Scientist: The target is a four helix bundle protein from the Microgenomates group, possibly a single domain of it: MERSSSAVIDAIAEAYSSYYFNDKIKILYSGRREAGETQSHIRKLEGKGYINNEKANEVILEYEGLIRGINAFINDLKKQRESKKDKGV

The starting binder is a nanobody, numbered sequentially along its chain: QVQLAETGGGLVQPGGARTLSCAASESITRFNLMGWYRQAPGKPRELVAEITSGGDTFYGDSLKGRFTISRDNAANTVNLQMNNLAPEDTALYYCNAQRYVGGAFQFYWGQGTQVTVSS

The predicted pose of the binder on its target:
């Protein structure tokens, strides 16, 4: 390896930075799953008569938007992770 | 506490065009996703268009090609250009914004602006 001890420290910092992105992405995947489960639960409540069709549709629509937003955030984090990896090497 | 304000609604003739603007009480760069929904009388609210902070766009299935969403960071607005309007586009148009803060997503809605397409 051609790198000095300073370069080794920089490589460790970059790996740690990539680790943070992976943790955030995992949390967002979990949130996406929970959002989908909530949509299913809303439909069950509607079917039992606890909420009307109009209210259920509004909440479902909001959760569809939430899932799109989570996917966009994940993609942005993946791009940032790849950008820092390219620069840090 | 975030407030969204829609402008640009009104009466328009069939085949006409109109631009809606959504201004936010905070910088629009603080939101992960902003967009437009609409609700016609007797129908459920539906997605019209959305734009991410990164510039990616999403459109409702029947609306792609006639409507264009854009961000204007200098004006602090998200805009919806609507072309070739038809009576079925008559609806109350709502601005929506969302962001991820502290491990949770926050959702915001405007009060809506009416677009009416009629002869």
């Amino acid at each position: 390896m051609e790198r000095s001890s300073s370069a080794v420290i920089d490589a460790i910092a970059e790996a740690y930075s990539s680790y943070y992105f992976n943790d955030k992405i995992k949390i967002l995947y979990s949130g996406r799953r929970e959002a989908g489960e909530t949509q299913s639960h809303i439909r069950k409540l509607e079917g039992k008569g606890y909420i009307n069709n109009e209210k259920a549709n509004e909440v479902i629509l909001e959760y569809e938007g939430l899932i799109r937003g989570i996917n966009a955030f994940i993609n942005d984090l993946k791009k940032q992770r790849e950008s820092k990896k390219d620069k840090g090497v | 506490q975030v407030q969204l304000a829609e402008t640009g609604g009104g009466l328009v003739q069939p085949g006409g065009a109109r631009t809606l603007s959504c201004a936010a009480s905070e910088s629009i760069t603080r939101f992960n996703l902003m967009g437009w929904y609409r609700q016609a009388p007797g129908k459920p609210r539906e997605l019209v268009a959305e734009i991410t902070s990164g510039g990616d766009t999403f459109y409702g299935d029947s609306l792609k090609g006639r409507f264009t969403i854009s961000r204007d960071n200098a004006a602090n607005t998200v805009n919806l250009q609507m072309n070739n309007l038809a009576p079925e586009d008559t609806a109350l148009y709502y601005c929506n914004a969302q962001r991820y803060v502290g491990g949770a997503f926050q959702f915001y809605w405007g009060q809506g602006t009416q677009v009416t397409v009629s002869s």

Where does it sit?

Colleague: On a helical face. The binder's framework Y37 and R45 lie against target L61, its CDR2 residue E50 forms a salt bridge with target R68, and its CDR3 residues F105 and F107 meet target L66 and E62. All structures and outcomes here are model predictions, untested by experiment.

Scientist: True or false: N32->S + F105->L + F107->Y strengthens binding.

Colleague: False; predicted binding gets weaker. Binder N32, in CDR1, only grazes target F73, while the phenylalanines provide CDR3 packing. The variant has no reliable pose, and this round cannot separate the replacements.

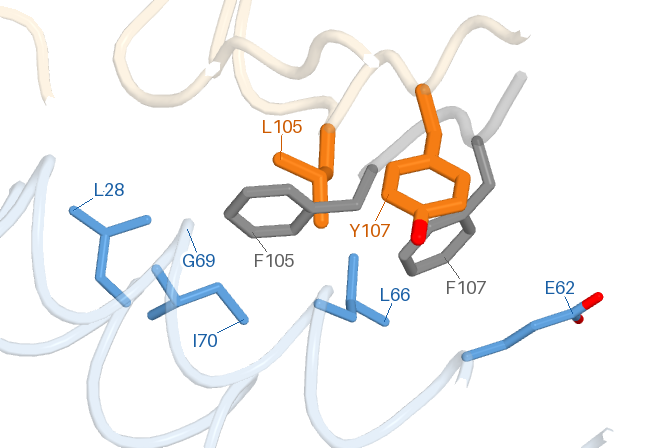
F105->L and F107->Y near target E62, L66 and I70, with old side chains gray, new ones orange and target residues blue. In every panel, a dashed line is a polar contact in that particular model; the text counts only contacts that most of the models share.

Scientist: Rate G54->L, in CDR2.

Colleague: Beneficial, the model says. Glycine makes no lasting contact, whereas leucine rests on target F73 and D76, probably burying more surface. Binder Q98 also gains a hydrogen bond to the backbone of target L66. This becomes the incumbent, the best design so far.

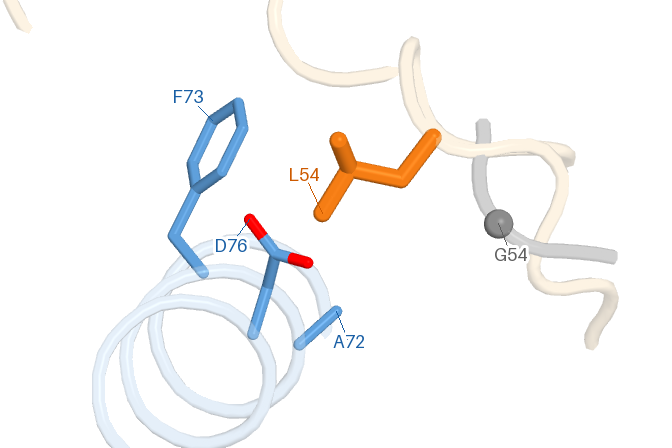
G54->L with target A72, F73 and D76.

Scientist: Does the T52->D variant lose affinity?

Colleague: Yes, a great deal is predicted to be lost. This CDR2 threonine just brushes target A72, and with aspartate no dependable pose emerges. So light a contact explains little, though the new charge may lack a partner in this arrangement.

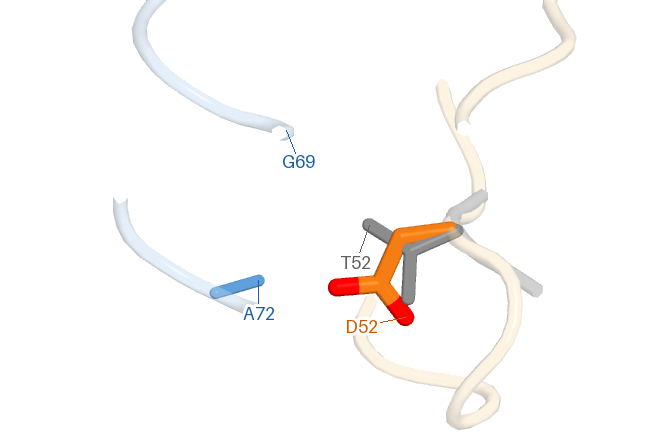
T52->D near target G69 and A72, with the variant laid onto the earlier pose.

Scientist: Say what F107->Y alone does to the interaction.

Colleague: It loosens the modelled interaction sharply. Binder F107 nestles against target E62, Y63 and L66, and tyrosine leaves the pose uncertain. Its added hydroxyl may be hard to accommodate there.

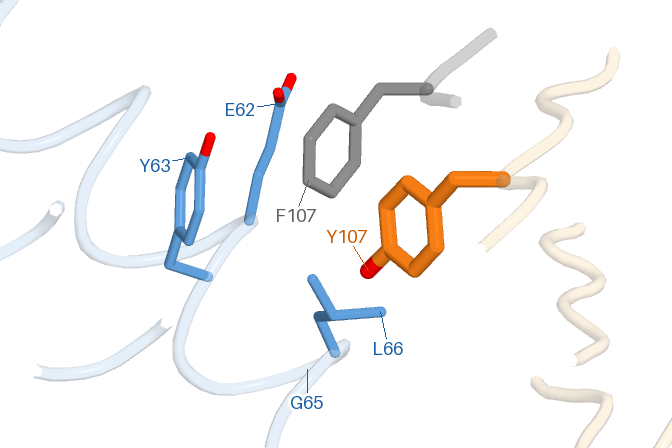
F107->Y with target E62, Y63, G65 and L66.

Scientist: Which direction does binding move with N32->L + E50->D + Y100->L?

Colleague: Steeply upward, by prediction. Binder position 32 goes from no stable contact to covering target A72 and F73. In CDR3, Y100 only skims target L66, but L100 leans on Y16 and F73. The shorter D50 keeps the salt bridge to R68. The pose shifts, bringing binder L33 and L47 against R68 and taking L54 off F73 and D76. Leucines plausibly suit the aromatic patch, but the credit is shared, and all three enter the incumbent.

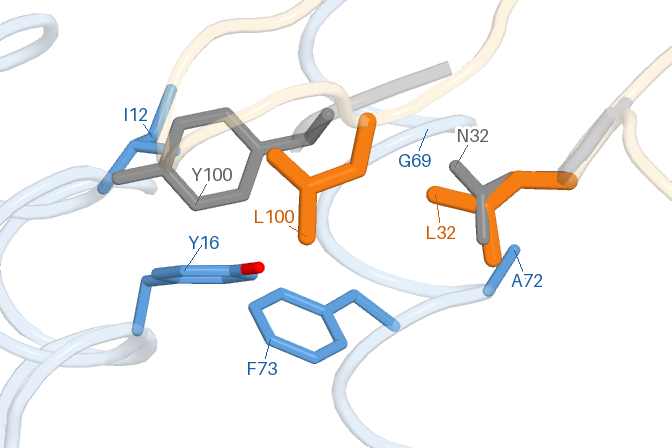
Y100->L and N32->L with target Y16, A72 and F73, the old binder laid onto the new pose.

Scientist: Could D50->E + G103->V + F105->I give a tighter hold?

Colleague: No, a much looser one is expected. E50 still pairs with target R68, but in CDR3, G103's backbone hydrogen bond to target A13 gives way to valine grazing I9. Binder F105 spans target I12, L66, G69 and I70, while isoleucine keeps only L66. The pose moves, and any of these changes could contribute.

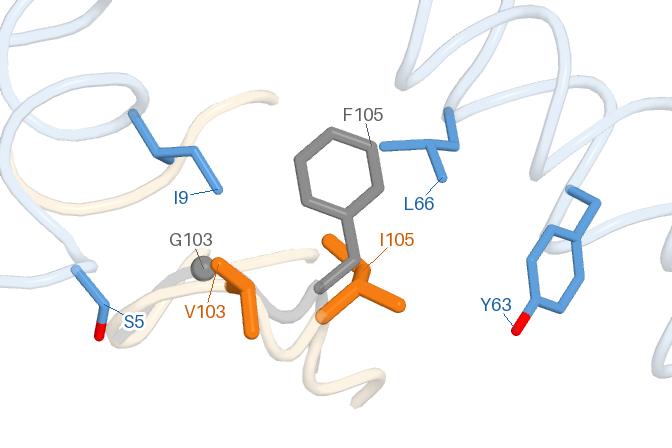
F105->I and G103->V with target I9, Y63 and L66, the old binder laid onto the new pose.

Scientist: True or false: D50->A strengthens binding.

Colleague: False; computed binding gets far weaker. Alanine cannot form the salt bridge with target R68, and no convincing pose remains. That charge pair looks like an anchor.

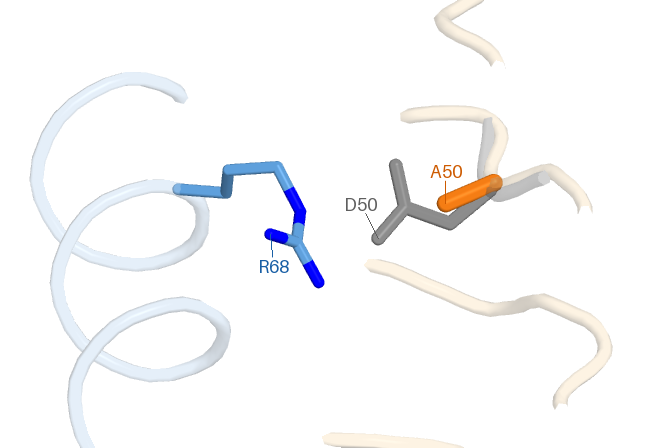
D50->A with target R68, the variant laid onto the earlier pose.

Scientist: Rate F105->L on its own.

Colleague: Very harmful, most likely, in the model. Leucine keeps target L66 and, in a shifted pose, reaches I9 and the backbone of R3, but gives up I12, G69 and I70. Hydrophobicity alone seems insufficient without the broad, flat ring.

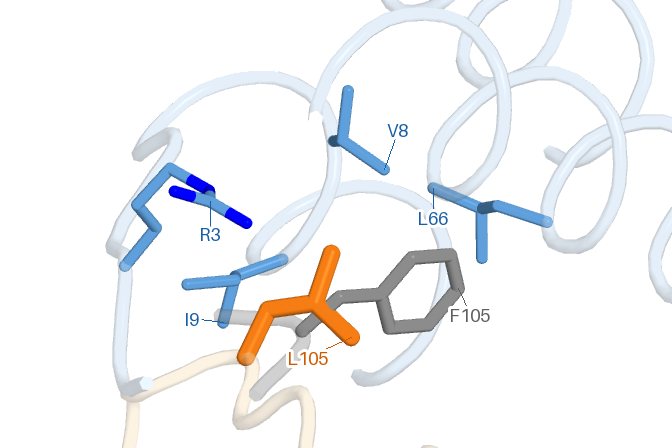
F105->L with target R3, I9 and L66, the old binder laid onto the new pose.

Scientist: Does A104->L, in CDR3, lose affinity?

Colleague: No, predicted affinity is preserved. Alanine has no consistent contact, and leucine merely brushes target I9, while binder G103 loses its hydrogen bond to A13. The incumbent stays.

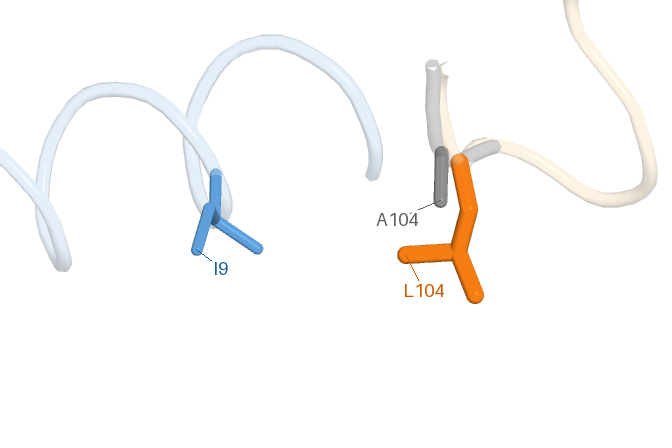
A104->L with target I9.

Scientist: Say what L32->Y + D50->Y + T52->D does.

Colleague: It greatly loosens the predicted interaction. Binder L32 and T52 both sit on target A72, L32 also on F73, and D50 pairs with R68. The variant cannot be placed with confidence. Losing the salt bridge could suffice, judging by D50->A, so the other replacements are hard to assess.

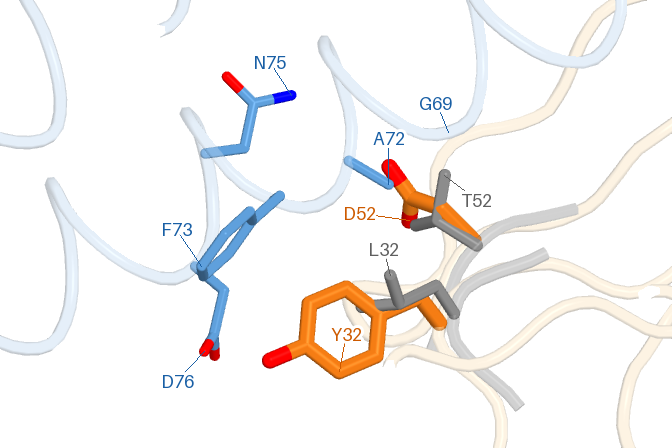
L32->Y and T52->D with target A72, F73 and N75.

Scientist: Which direction does binding move with F58->Y, in CDR2?

Colleague: Nowhere; the prediction stays flat. Either ring lies against target R68, so the hydroxyl apparently adds little. The incumbent keeps F58.

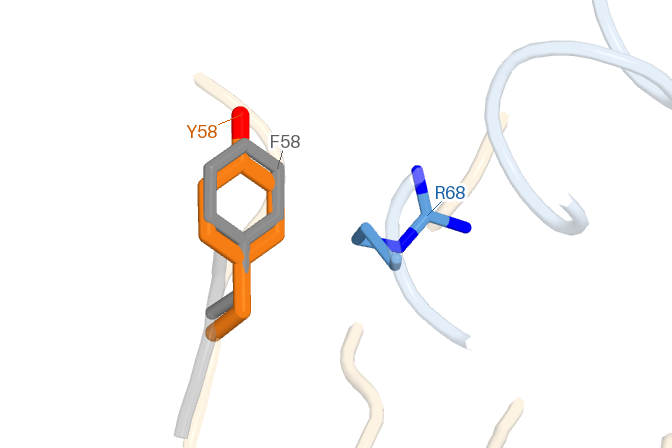
F58->Y with target R68.

Scientist: Could F105->D give a tighter hold?

Colleague: No, the modelled hold is looser. Aspartate keeps no stable contact where the ring covers target I12, L66, G69 and I70. The pose shifts, and binder Q98 loses its hydrogen bond to the backbone of G65. A small, charged group seems ill suited to this nonpolar patch, though the contacts don't explain why leucine costs more.

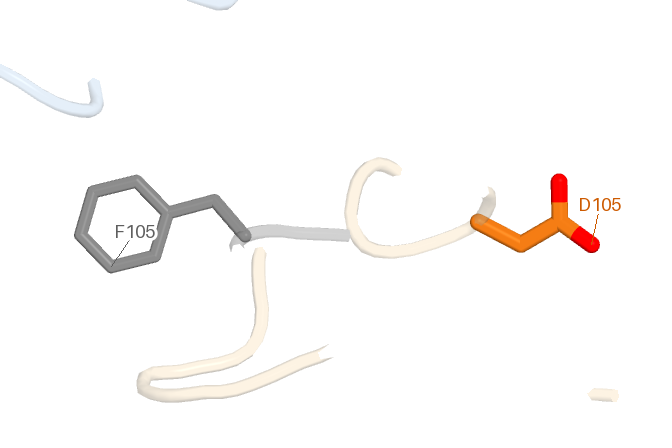
F105->D, the old binder laid onto the new pose, with no target residue close enough to draw.

Scientist: True or false: L54->F + F58->W + L100->G strengthens binding.

Colleague: False; it is predicted to weaken. In a shifted pose, binder position 54 trades target N75 and K79 for A72, F73 and D76, while W58 stays on R68. Glycine gives up L100's contact with Y16 and F73, and binder L32 also leaves F73. Uncovering those aromatics is a plausible cause, though not an isolated one.

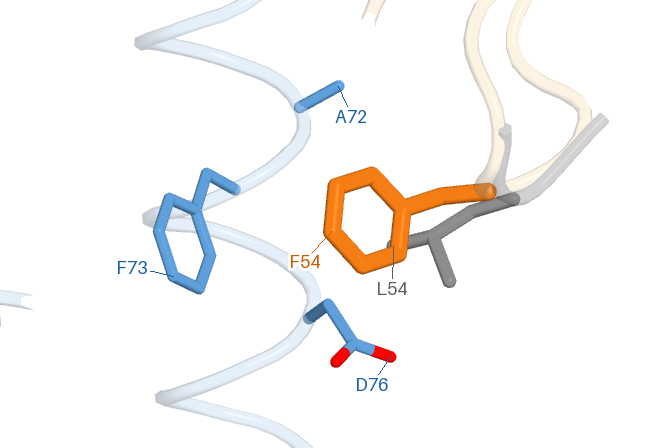
L54->F with target A72, F73 and D76, the old binder laid onto the new pose.

Scientist: Rate G102->L, in CDR3.

Colleague: Neutral, most likely, on the computed evidence. Glycine and leucine both only skim target Y16, so the extra bulk seems to find little to bury. The incumbent stands.

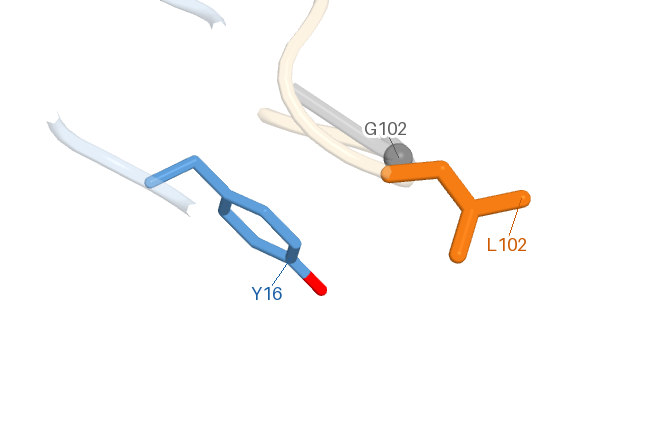
G102->L with target Y16.

Scientist: Does L32->T + T52->S + G103->N lose affinity?

Colleague: Yes, the expected loss is large. Binder T32 keeps target F73 but loses A72, which S52 now hardly reaches. N103 brushes I9 and A13 without glycine's backbone hydrogen bond. Thinner packing around A72 may matter, but the effects are entangled.

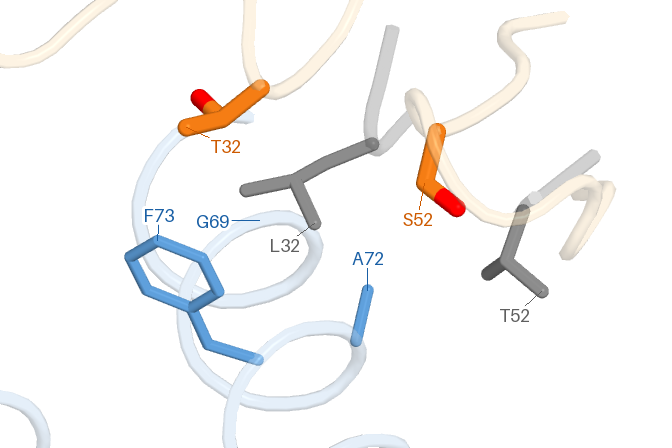
L32->T and T52->S with target G69, A72 and F73.

Scientist: Say what D56->L, in CDR2, does.

Colleague: It loosens the interaction badly in the model. Aspartate lightly touches target N75, whereas leucine settles on A72. The pose shifts, pulling binder T52 off A72, L54 off N75 and L33 off R68. The new contact seems to cost several existing ones.

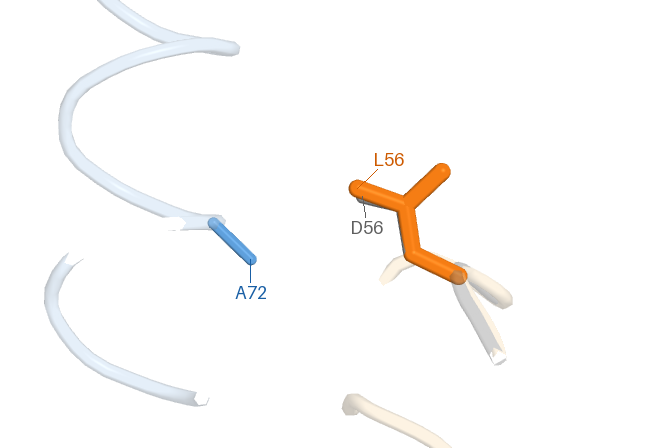
D56->L with target A72, the old binder laid onto the new pose.

Scientist: Which direction does binding move with T52->D on the present incumbent?

Colleague: Upward, the model predicts. Aspartate keeps threonine's contact with target A72 and adds a hydrogen bond to N75. Binder L33, P44 and L47 gain target A72, N57 and E64 respectively, although Y37 loses its hydrogen bond to R68 and F105 leaves L66. The same replacement fares badly in round three, so the pose shift in round five may be what puts a polar partner within reach. It is carried forward.

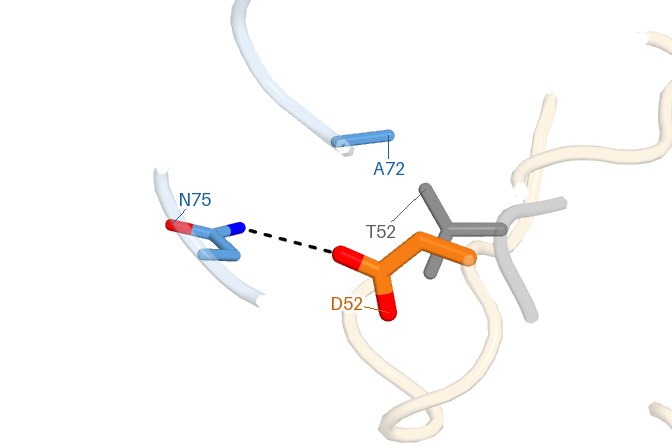
T52->D with target A72 and N75.

Scientist: Which design is best overall?

Colleague: That one, carrying N32->L + E50->D + T52->D + G54->L + Y100->L. It has a confidently modelled interface and is predicted to bind far better than the start: QVQLAETGGGLVQPGGARTLSCAASESITRFLLMGWYRQAPGKPRELVADIDSLGDTFYGDSLKGRFTISRDNAANTVNLQMNNLAPEDTALYYCNAQRLVGGAFQFYWGQGTQVTVSS

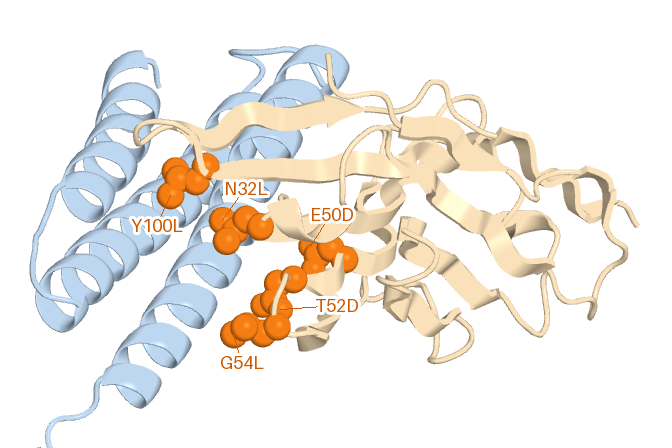
The whole final complex, target pale blue and binder pale orange, with side chains that differ from the start as orange spheres.

Scientist: So what does this target want from a binder?

Colleague: The predictions favor an acidic residue at binder position 50 to pair with target R68, with an aromatic at 58 alongside. They favor phenylalanine at 105, over target I12, G69 and I70, and at 107, against G65 and L66. Leucines at 32 and 100 suit the patch of target Y16, A72 and F73, though their evidence comes from combined replacements. Near target N75, the preference is for leucine at 54, aspartate at 56 and, once the pose allows it, aspartate at 52.

Extra bulk at 102 or 104 offers no predicted gain, and glycine at 103 is the cautious choice. Avoid removing the charge at 50, losing the ring at 105, adding a hydroxyl at 107 or putting leucine at 56.